Nanobody substitutions against the transcriptional regulator BolA

The surface we are looking at belongs to BolA, a DNA-binding transcriptional regulator. It takes in one face of the first helix, the loop and strand that follow, and part of a later helix nearby. Our binder is a nanobody that covers this patch. Every structure and outcome here is a computational prediction, and none comes from an assay.

Here is the target: MTVEQTIESRLVEGFSPLFLQVENESHMHSVPPNSETHFKVTLVSDGFEGVRKVARHQKVYAALAAELEGPVHALALHTYTPEEWQQRQESAPDSPDCLGGSKRESQS

And here is the starting nanobody: QLQLVESGGGLVQAGGSMRLSCAASGTIINYAMGWHRQAPGKQRELVAKIFATHIDYDDSVKGRFTISRDNTKNTVYLQMNSLKVEDTAVYYCAAGKTWFGNWDYWGQGTQVTVSS

Predicted starting complex, target first:
Amino acid sequence: MTVEQTIESRLVEGFSPLFLQVENESHMHSVPPNSETHFKVTLVSDGFEGVRKVARHQKVYAALAAELEGPVHALALHTYTPEEWQQRQESAPDSPDCLGGSKRESQS
Amino acid sequence: QLQLVESGGGLVQAGGSMRLSCAASGTIINYAMGWHRQAPGKQRELVAKIFATHIDYDDSVKGRFTISRDNTKNTVYLQMNSLKVEDTAVYYCAAGKTWFGNWDYWGQGTQVTVSS
């Protein structure tokens, strides 16, 4: 299994998502080709209801502890409840972040 | 590209049982999976869907049909009990990235015929 597939499996098991996207962004950094070190995660779960963003991210880090101790160097997290996800789709229809679009390459 | 192949359809008497299978060509753990059906002269309708622990059924099949999945075999099942003549349709397996009903991949369908 790839690191990406392992991350997908752990997050499905830990959060029972309504939407999950795991994007390998390693190619955007100074790392060897085919590296699996930098990921962006978009995760929609009922498990985030009443949970503040920092606490949501702490839960994700705990679920991925082995990967973060090993191959994963950086993890960009976008966590939503189903209601937050729906509101994001209605109020920002041209944003690619919420529908599986890649994070735009910023200068940095 | 995910490919989906249904099997298990056929002829069954009313009150009988049948299990449909949908084999996927790749990993399905991060997909919502669904069964749809289309009766002659009717629109295709969602019968059941599953993503992780989330399961939903059309009201007409609740208590009679059970959707399940085996992620190690990349296979989705529809157990159909207490079949009625109105369950007669072509049944389609579908896969999408989201629980919210966008379906990206479809099988070719399997005929289910329930005789009285």

Numbering runs sequentially along each chain, with no antibody scheme. At the start, all three binding loops take part. In CDR1, Ile29 rests on the target's Ser9 and Val12, and Asn30 meets its Glu8. In CDR2, residues 51 to 54 cover BolA's Ser16, Pro17 and Leu18. In CDR3, Trp99 and Phe100 gather around that same Leu18. Each round changes the best design so far, which we will call the parent.

Round one changes lysine 97 to asparagine, in CDR3. Predicted affinity stands far below the parent's. The lysine only grazes BolA's Phe19, yet with asparagine the nanobody cannot be placed reliably on the target. So light a contact hardly explains the loss, though the length or charge of lysine may matter.

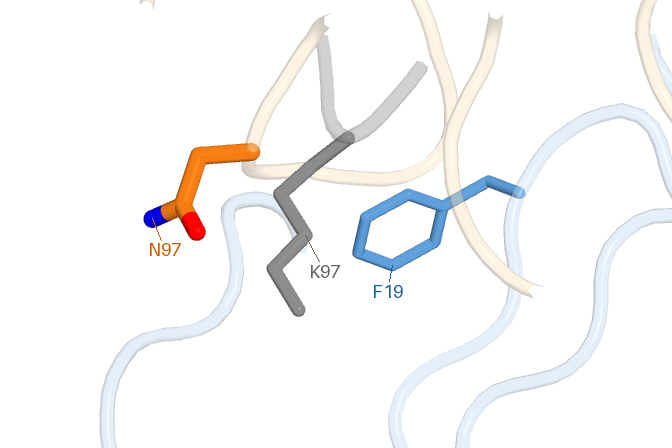
Lysine 97 to asparagine is laid onto the parent's pose, with the old side chain gray, the new one orange and the target's Phe19 blue. Throughout, dashed lines are the polar contacts of just the one model drawn; only those that persist from model to model count as bonds in the text.

Round two takes lysine 97 to arginine, tryptophan 99 to tyrosine and phenylalanine 100 to tyrosine. Built from the parent, this variant is the weaker predicted binder. In the parent, Trp99 lies against BolA's Leu18 and shares a backbone hydrogen bond with it, while Phe100 touches the target's Leu18 and Trp85. The variant has no dependable pose. New hydroxyls may suit this greasy patch poorly, but we cannot separate the three substitutions.

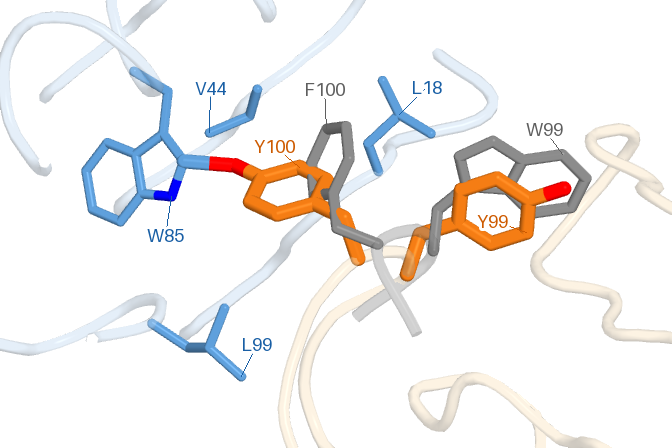
Phenylalanine 100 to tyrosine and tryptophan 99 to tyrosine appear with BolA's Leu18, Val44 and Trp85.

In round three we have tryptophan 99 to isoleucine, and the computed effect on binding is strongly unfavorable. A broad, flat ring on the target's Leu18 gives way to a short, branched side chain, and the placement of the nanobody becomes uncertain. Being hydrophobic is apparently not enough here.

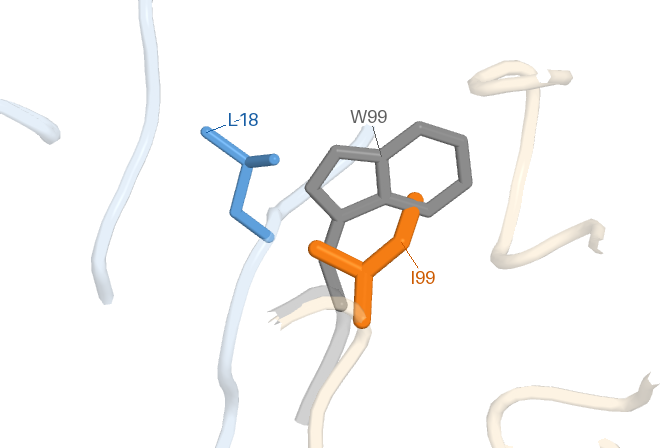
Tryptophan 99 to isoleucine is shown beside BolA's Leu18.

Round four, tryptophan 99 to phenylalanine, is predicted to be favorable for binding. Phenylalanine keeps both the backbone hydrogen bond and the packing with BolA's Leu18, so the contacts alone do not explain the gain. Perhaps the smaller ring fits more easily while still offering the leucine a flat face. This variant becomes the parent.

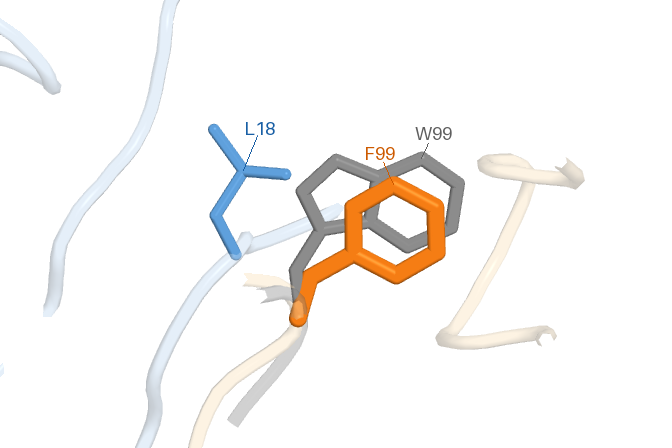
Tryptophan 99 to phenylalanine is shown beside BolA's Leu18.

Round five changes asparagine 30 to alanine, in CDR1. Modelled affinity stands above the parent's. Alanine still touches Glu8 on the target's helix but gives up the hydrogen bond to it, and another, from the binder's Thr27 to BolA's Gln5, also goes. Exposed hydrogen bonds compete with water and often earn little, so a compact methyl group may be the better fit. We carry Ala30 forward.

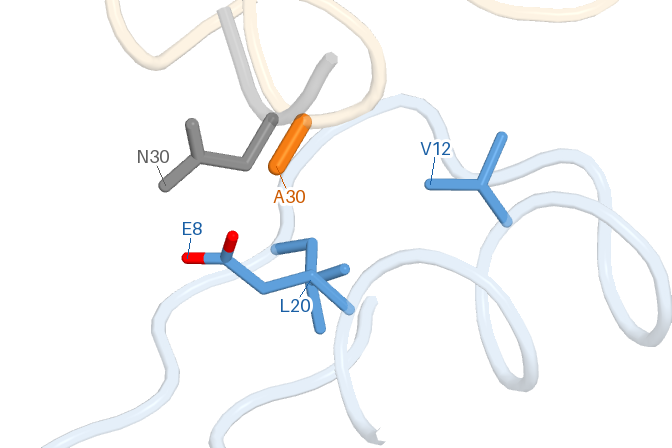
Asparagine 30 to alanine appears with the target's Glu8, Val12 and Leu20.

Round six combines phenylalanine 51 to tyrosine, phenylalanine 99 to lysine and asparagine 102 to tyrosine. The resulting variant is expected to bind far more weakly than the parent. There, Phe51 covers BolA's Pro17, Leu18 and Phe19, Phe99 sits on its Leu18, and Asn102 has no lasting contact. Afterward, no convincing arrangement emerges. A charge against leucine is a plausible cause, though it is not tested alone.

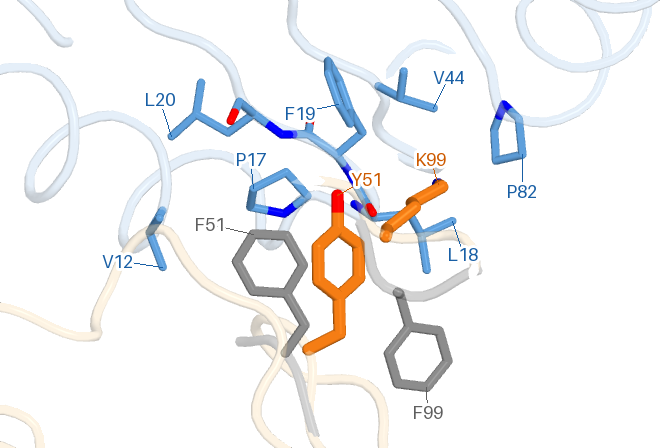
Phenylalanine 51 to tyrosine and phenylalanine 99 to lysine are laid onto the parent's pose near BolA's Pro17, Leu18 and Phe19.

For round seven we have alanine 30 to aspartate, phenylalanine 51 to isoleucine and lysine 97 to arginine. The predicted effect is strongly unfavorable. The parent's residues touch BolA's Glu8 and its stretch from Pro17 to Phe19, whereas the variant cannot be positioned with confidence. Aspartate could repel the glutamate, and isoleucine could cover less surface than the ring, but the blame cannot be divided.

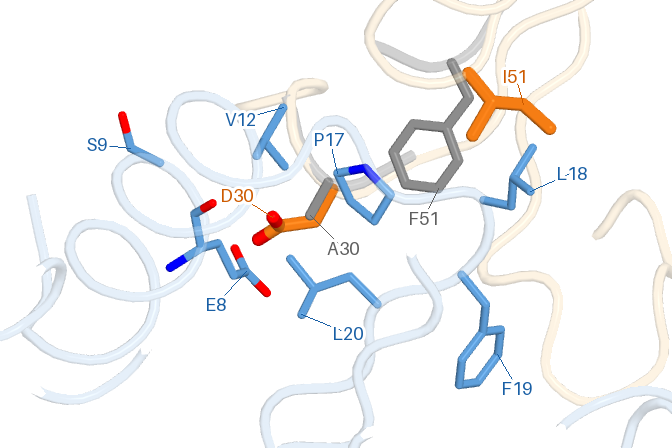
Phenylalanine 51 to isoleucine and alanine 30 to aspartate are laid onto the parent's pose near BolA's Glu8, Pro17, Leu18 and Phe19.

Round eight, histidine 54 to serine in CDR2, is computed to be very unfavorable for binding. Histidine hydrogen bonds to the backbone of BolA's Ser16 and leans on its Leu18. Serine only brushes them, and the binder's neighboring Thr53 loses its backbone hydrogen bond to Ser16. Serine seems too short to hold this part of the loop against the target.

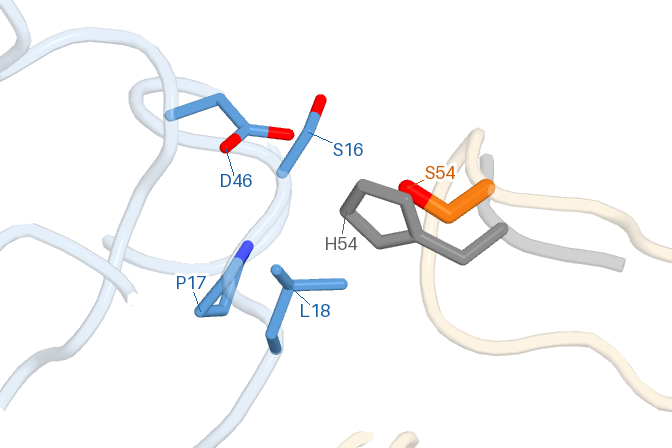
Histidine 54 to serine appears with BolA's Ser16, Pro17, Leu18 and Asp46.

Round nine takes alanine 30 to threonine, alanine 52 to serine and asparagine 102 to glycine. Predicted affinity falls far below the parent's. Positions 30 and 52 still touch the target's Glu8 and Ser16, respectively, and 102 still has no steady partner. The binder's Phe100 gains contact with BolA's Val44, while its Thr53 loses the backbone hydrogen bond to Ser16. Enlarging either alanine might crowd the interface, but this round cannot tell us which.

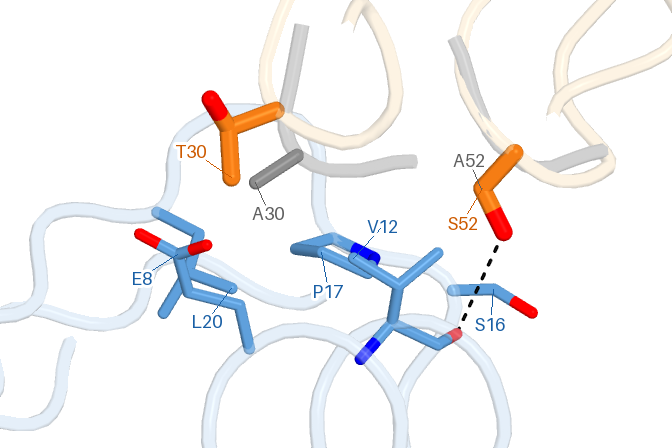
Alanine 52 to serine and alanine 30 to threonine appear with BolA's Glu8, Val12, Ser16 and Pro17.

Round ten combines lysine 97 to arginine, threonine 98 to serine and asparagine 102 to glycine. Set against the parent, this variant is the stronger predicted binder. Positions 97 and 98 stay on BolA's Phe19, and Arg97 adds a backbone-to-backbone hydrogen bond with its Leu20. Position 102 remains without steady contact. Since the new bond uses the main chain, CDR3 may be settling better along the target's strand. No single substitution earns the credit, and all three go forward.

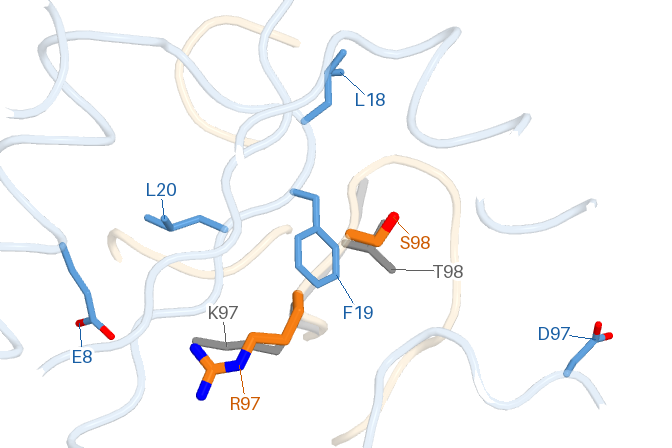
Lysine 97 to arginine and threonine 98 to serine appear with BolA's Glu8, Leu18, Phe19 and Leu20.

In round eleven we have threonine 53 to glutamate, and the computed effect is about neutral. Threonine hydrogen bonds to BolA's Ser16 through both backbone and side chain. Glutamate loses the backbone bond but still bonds to that serine, which may be enough. The parent keeps threonine.

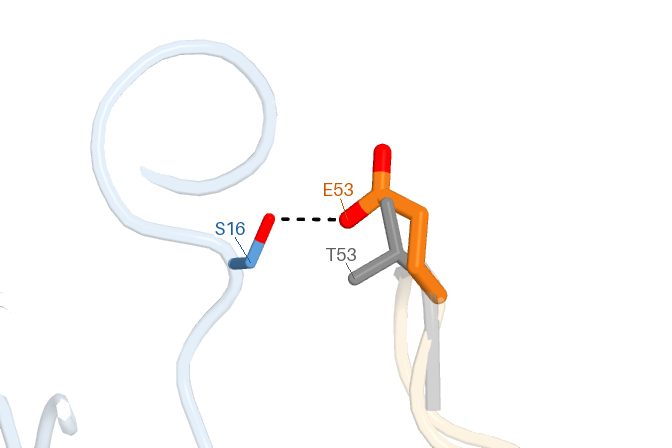
Threonine 53 to glutamate is shown beside the target's Ser16.

Round twelve, phenylalanine 100 to tryptophan, is predicted to be roughly neutral for binding. The larger ring keeps BolA's Leu18 and Trp85 and also reaches its Val44 and Pro82. Touching more of the target brings no clear benefit, perhaps because fitting the extra bulk has a cost of its own. Phenylalanine stays.

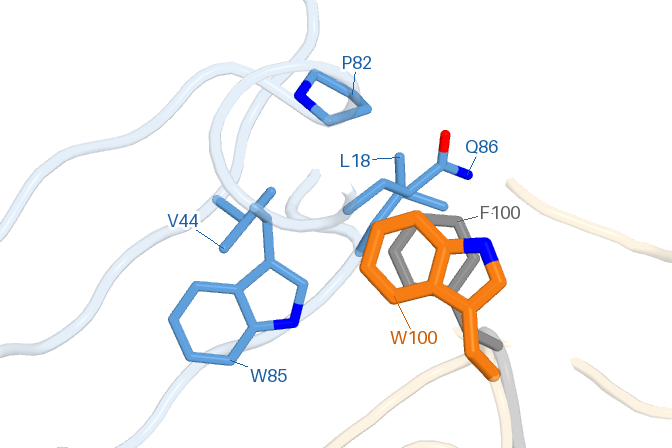
Phenylalanine 100 to tryptophan appears with BolA's Leu18, Val44, Pro82 and Trp85.

Round thirteen changes arginine 97 to tryptophan. Modelled affinity stands far below the parent's. Tryptophan preserves the contact with BolA's Phe19 and the backbone bond to its Leu20, and even reaches its Gln21, but the nanobody shifts on the target. Taken with the asparagine result, this suggests that the position prefers a long, flexible, positively charged side chain.

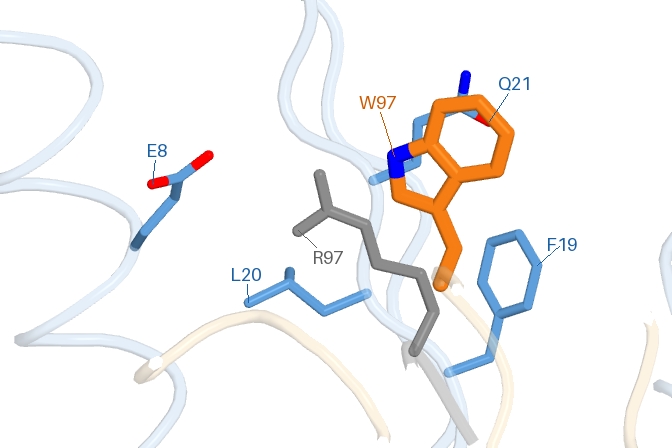
Arginine 97 to tryptophan appears with BolA's Glu8, Phe19, Leu20 and Gln21.

Round fourteen takes phenylalanine 99 to valine. Beside the parent, this variant is by far the weaker predicted binder. Valine retains the backbone hydrogen bond and still touches the target's Leu18, so the partners are unchanged. As with isoleucine, we can infer that a small branched group is a poor replacement for an aromatic face.

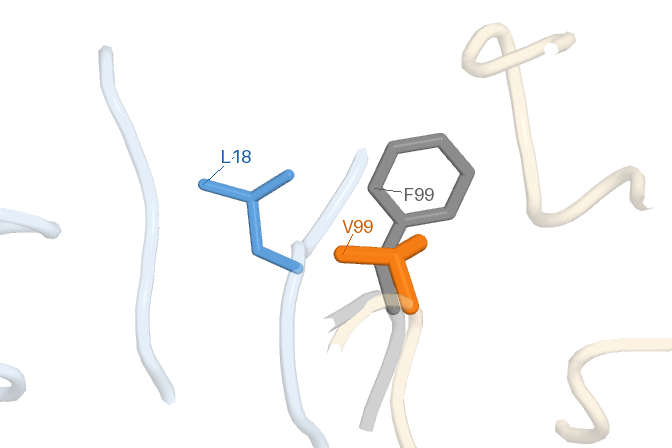
Phenylalanine 99 to valine is shown beside BolA's Leu18.

For round fifteen we have phenylalanine 99 to leucine, and the expected effect on binding is strongly unfavorable. Both interactions with BolA's Leu18 survive, and the binder's Phe100 picks up the target's Val44, so the contacts do not explain the drop. Leucine branches farther from the backbone than valine or isoleucine, which points to the missing ring as their shared problem.

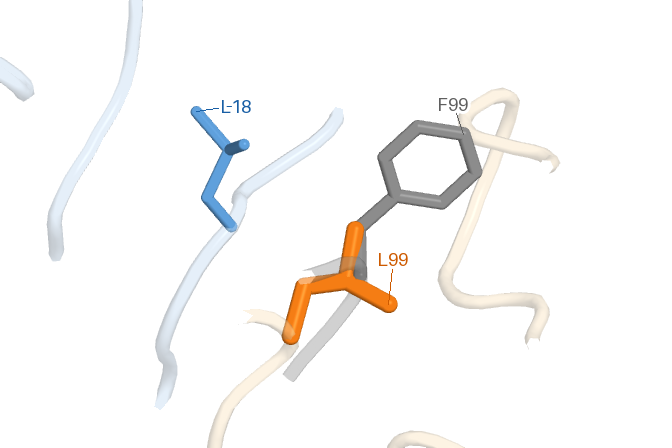
Phenylalanine 99 to leucine is shown beside BolA's Leu18.

Round sixteen, alanine 30 to threonine, is predicted to be very unfavorable for binding. Threonine still meets the target's Glu8, but over in CDR3, Arg97 loses its backbone bond to BolA's Leu20. A branched side chain against the helix may nudge the nanobody off the strand. This substitution could also account for round nine, although the parent there is different.

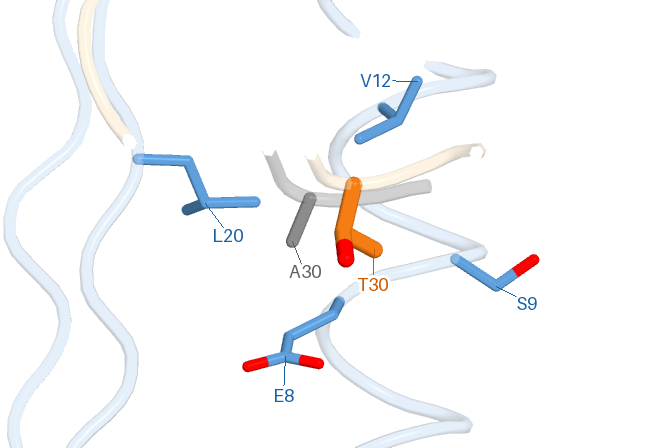
Alanine 30 to threonine appears with BolA's Glu8, Ser9, Val12 and Leu20.

Round seventeen changes alanine 30 to asparagine. Computed affinity stands below the parent's. The hydrogen bond to BolA's Glu8 returns, and the binder's Arg97 gains contact with the target's Gln21, yet the comparison agrees with round five. Small size seems to count for more here than a polar partner, with asparagine tolerated better than threonine.

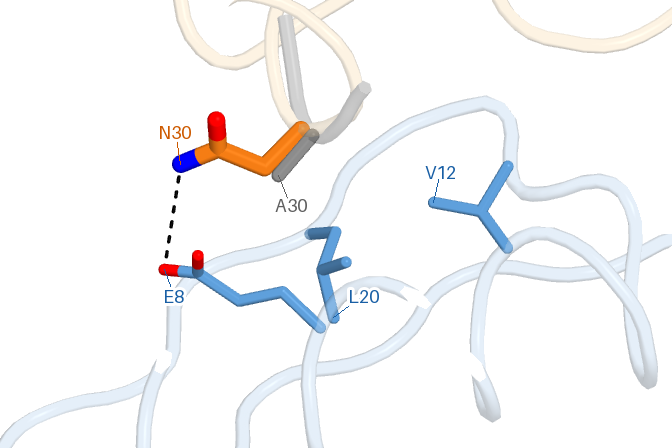
Alanine 30 to asparagine appears with BolA's Glu8, Val12 and Leu20.

Round eighteen takes aspartate 56 to tyrosine, in CDR2. The variant is predicted to bind about as well as the parent. Neither side chain makes lasting contact with BolA, which probably explains why such a large chemical change matters so little. Aspartate stays.

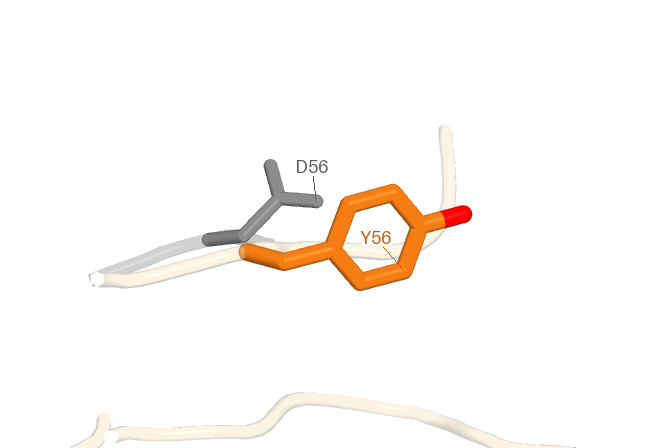
Aspartate 56 to tyrosine is shown with no target residue near enough to draw.

The best design overall is the one from round ten. It carries asparagine 30 to alanine, lysine 97 to arginine, threonine 98 to serine, tryptophan 99 to phenylalanine and asparagine 102 to glycine. Its predicted binding is far better than that of the starting nanobody, and its interface is modelled with confidence.

Here is its sequence: QLQLVESGGGLVQAGGSMRLSCAASGTIIAYAMGWHRQAPGKQRELVAKIFATHIDYDDSVKGRFTISRDNTKNTVYLQMNSLKVEDTAVYYCAAGRSFFGGWDYWGQGTQVTVSS

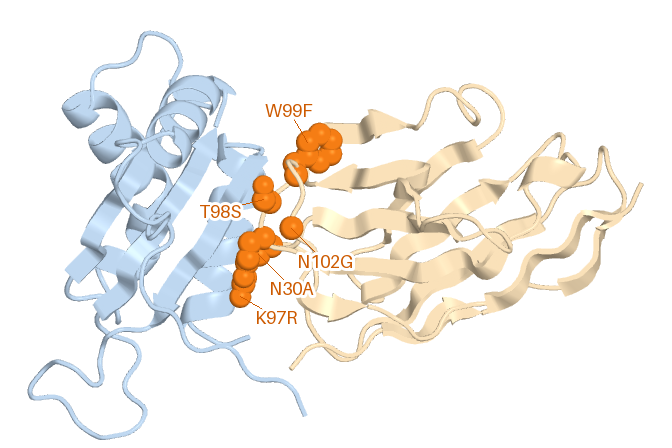
The whole final complex shows BolA in pale blue and the nanobody in pale orange, with side chains that differ from the start as orange spheres.

So what does BolA want from a binder? The predictions favor a CDR3 that pairs its backbone with the target's strand at Leu18 and Leu20. They favor an aromatic ring at binder position 99, with phenylalanine ahead of tryptophan, and accept either ring at 100, against the target's Leu18 and Trp85. Over BolA's Phe19, they favor a long, positive side chain at 97, with arginine doing best in the company of Ser98 and Gly102.

Along the target's helix, the favored design places Ile29 beside a small alanine at 30. On the target's loop it keeps His54, along with Phe51 and Ala52, though those two are only tested in combinations. Binder positions 53 and 56 each tolerate the one substitution tried. The predictions argue against aliphatic side chains at 99, asparagine or tryptophan at 97, threonine or asparagine at 30, and serine at 54. On this surface, they appear to reward a well-fitting side chain more than an extra contact.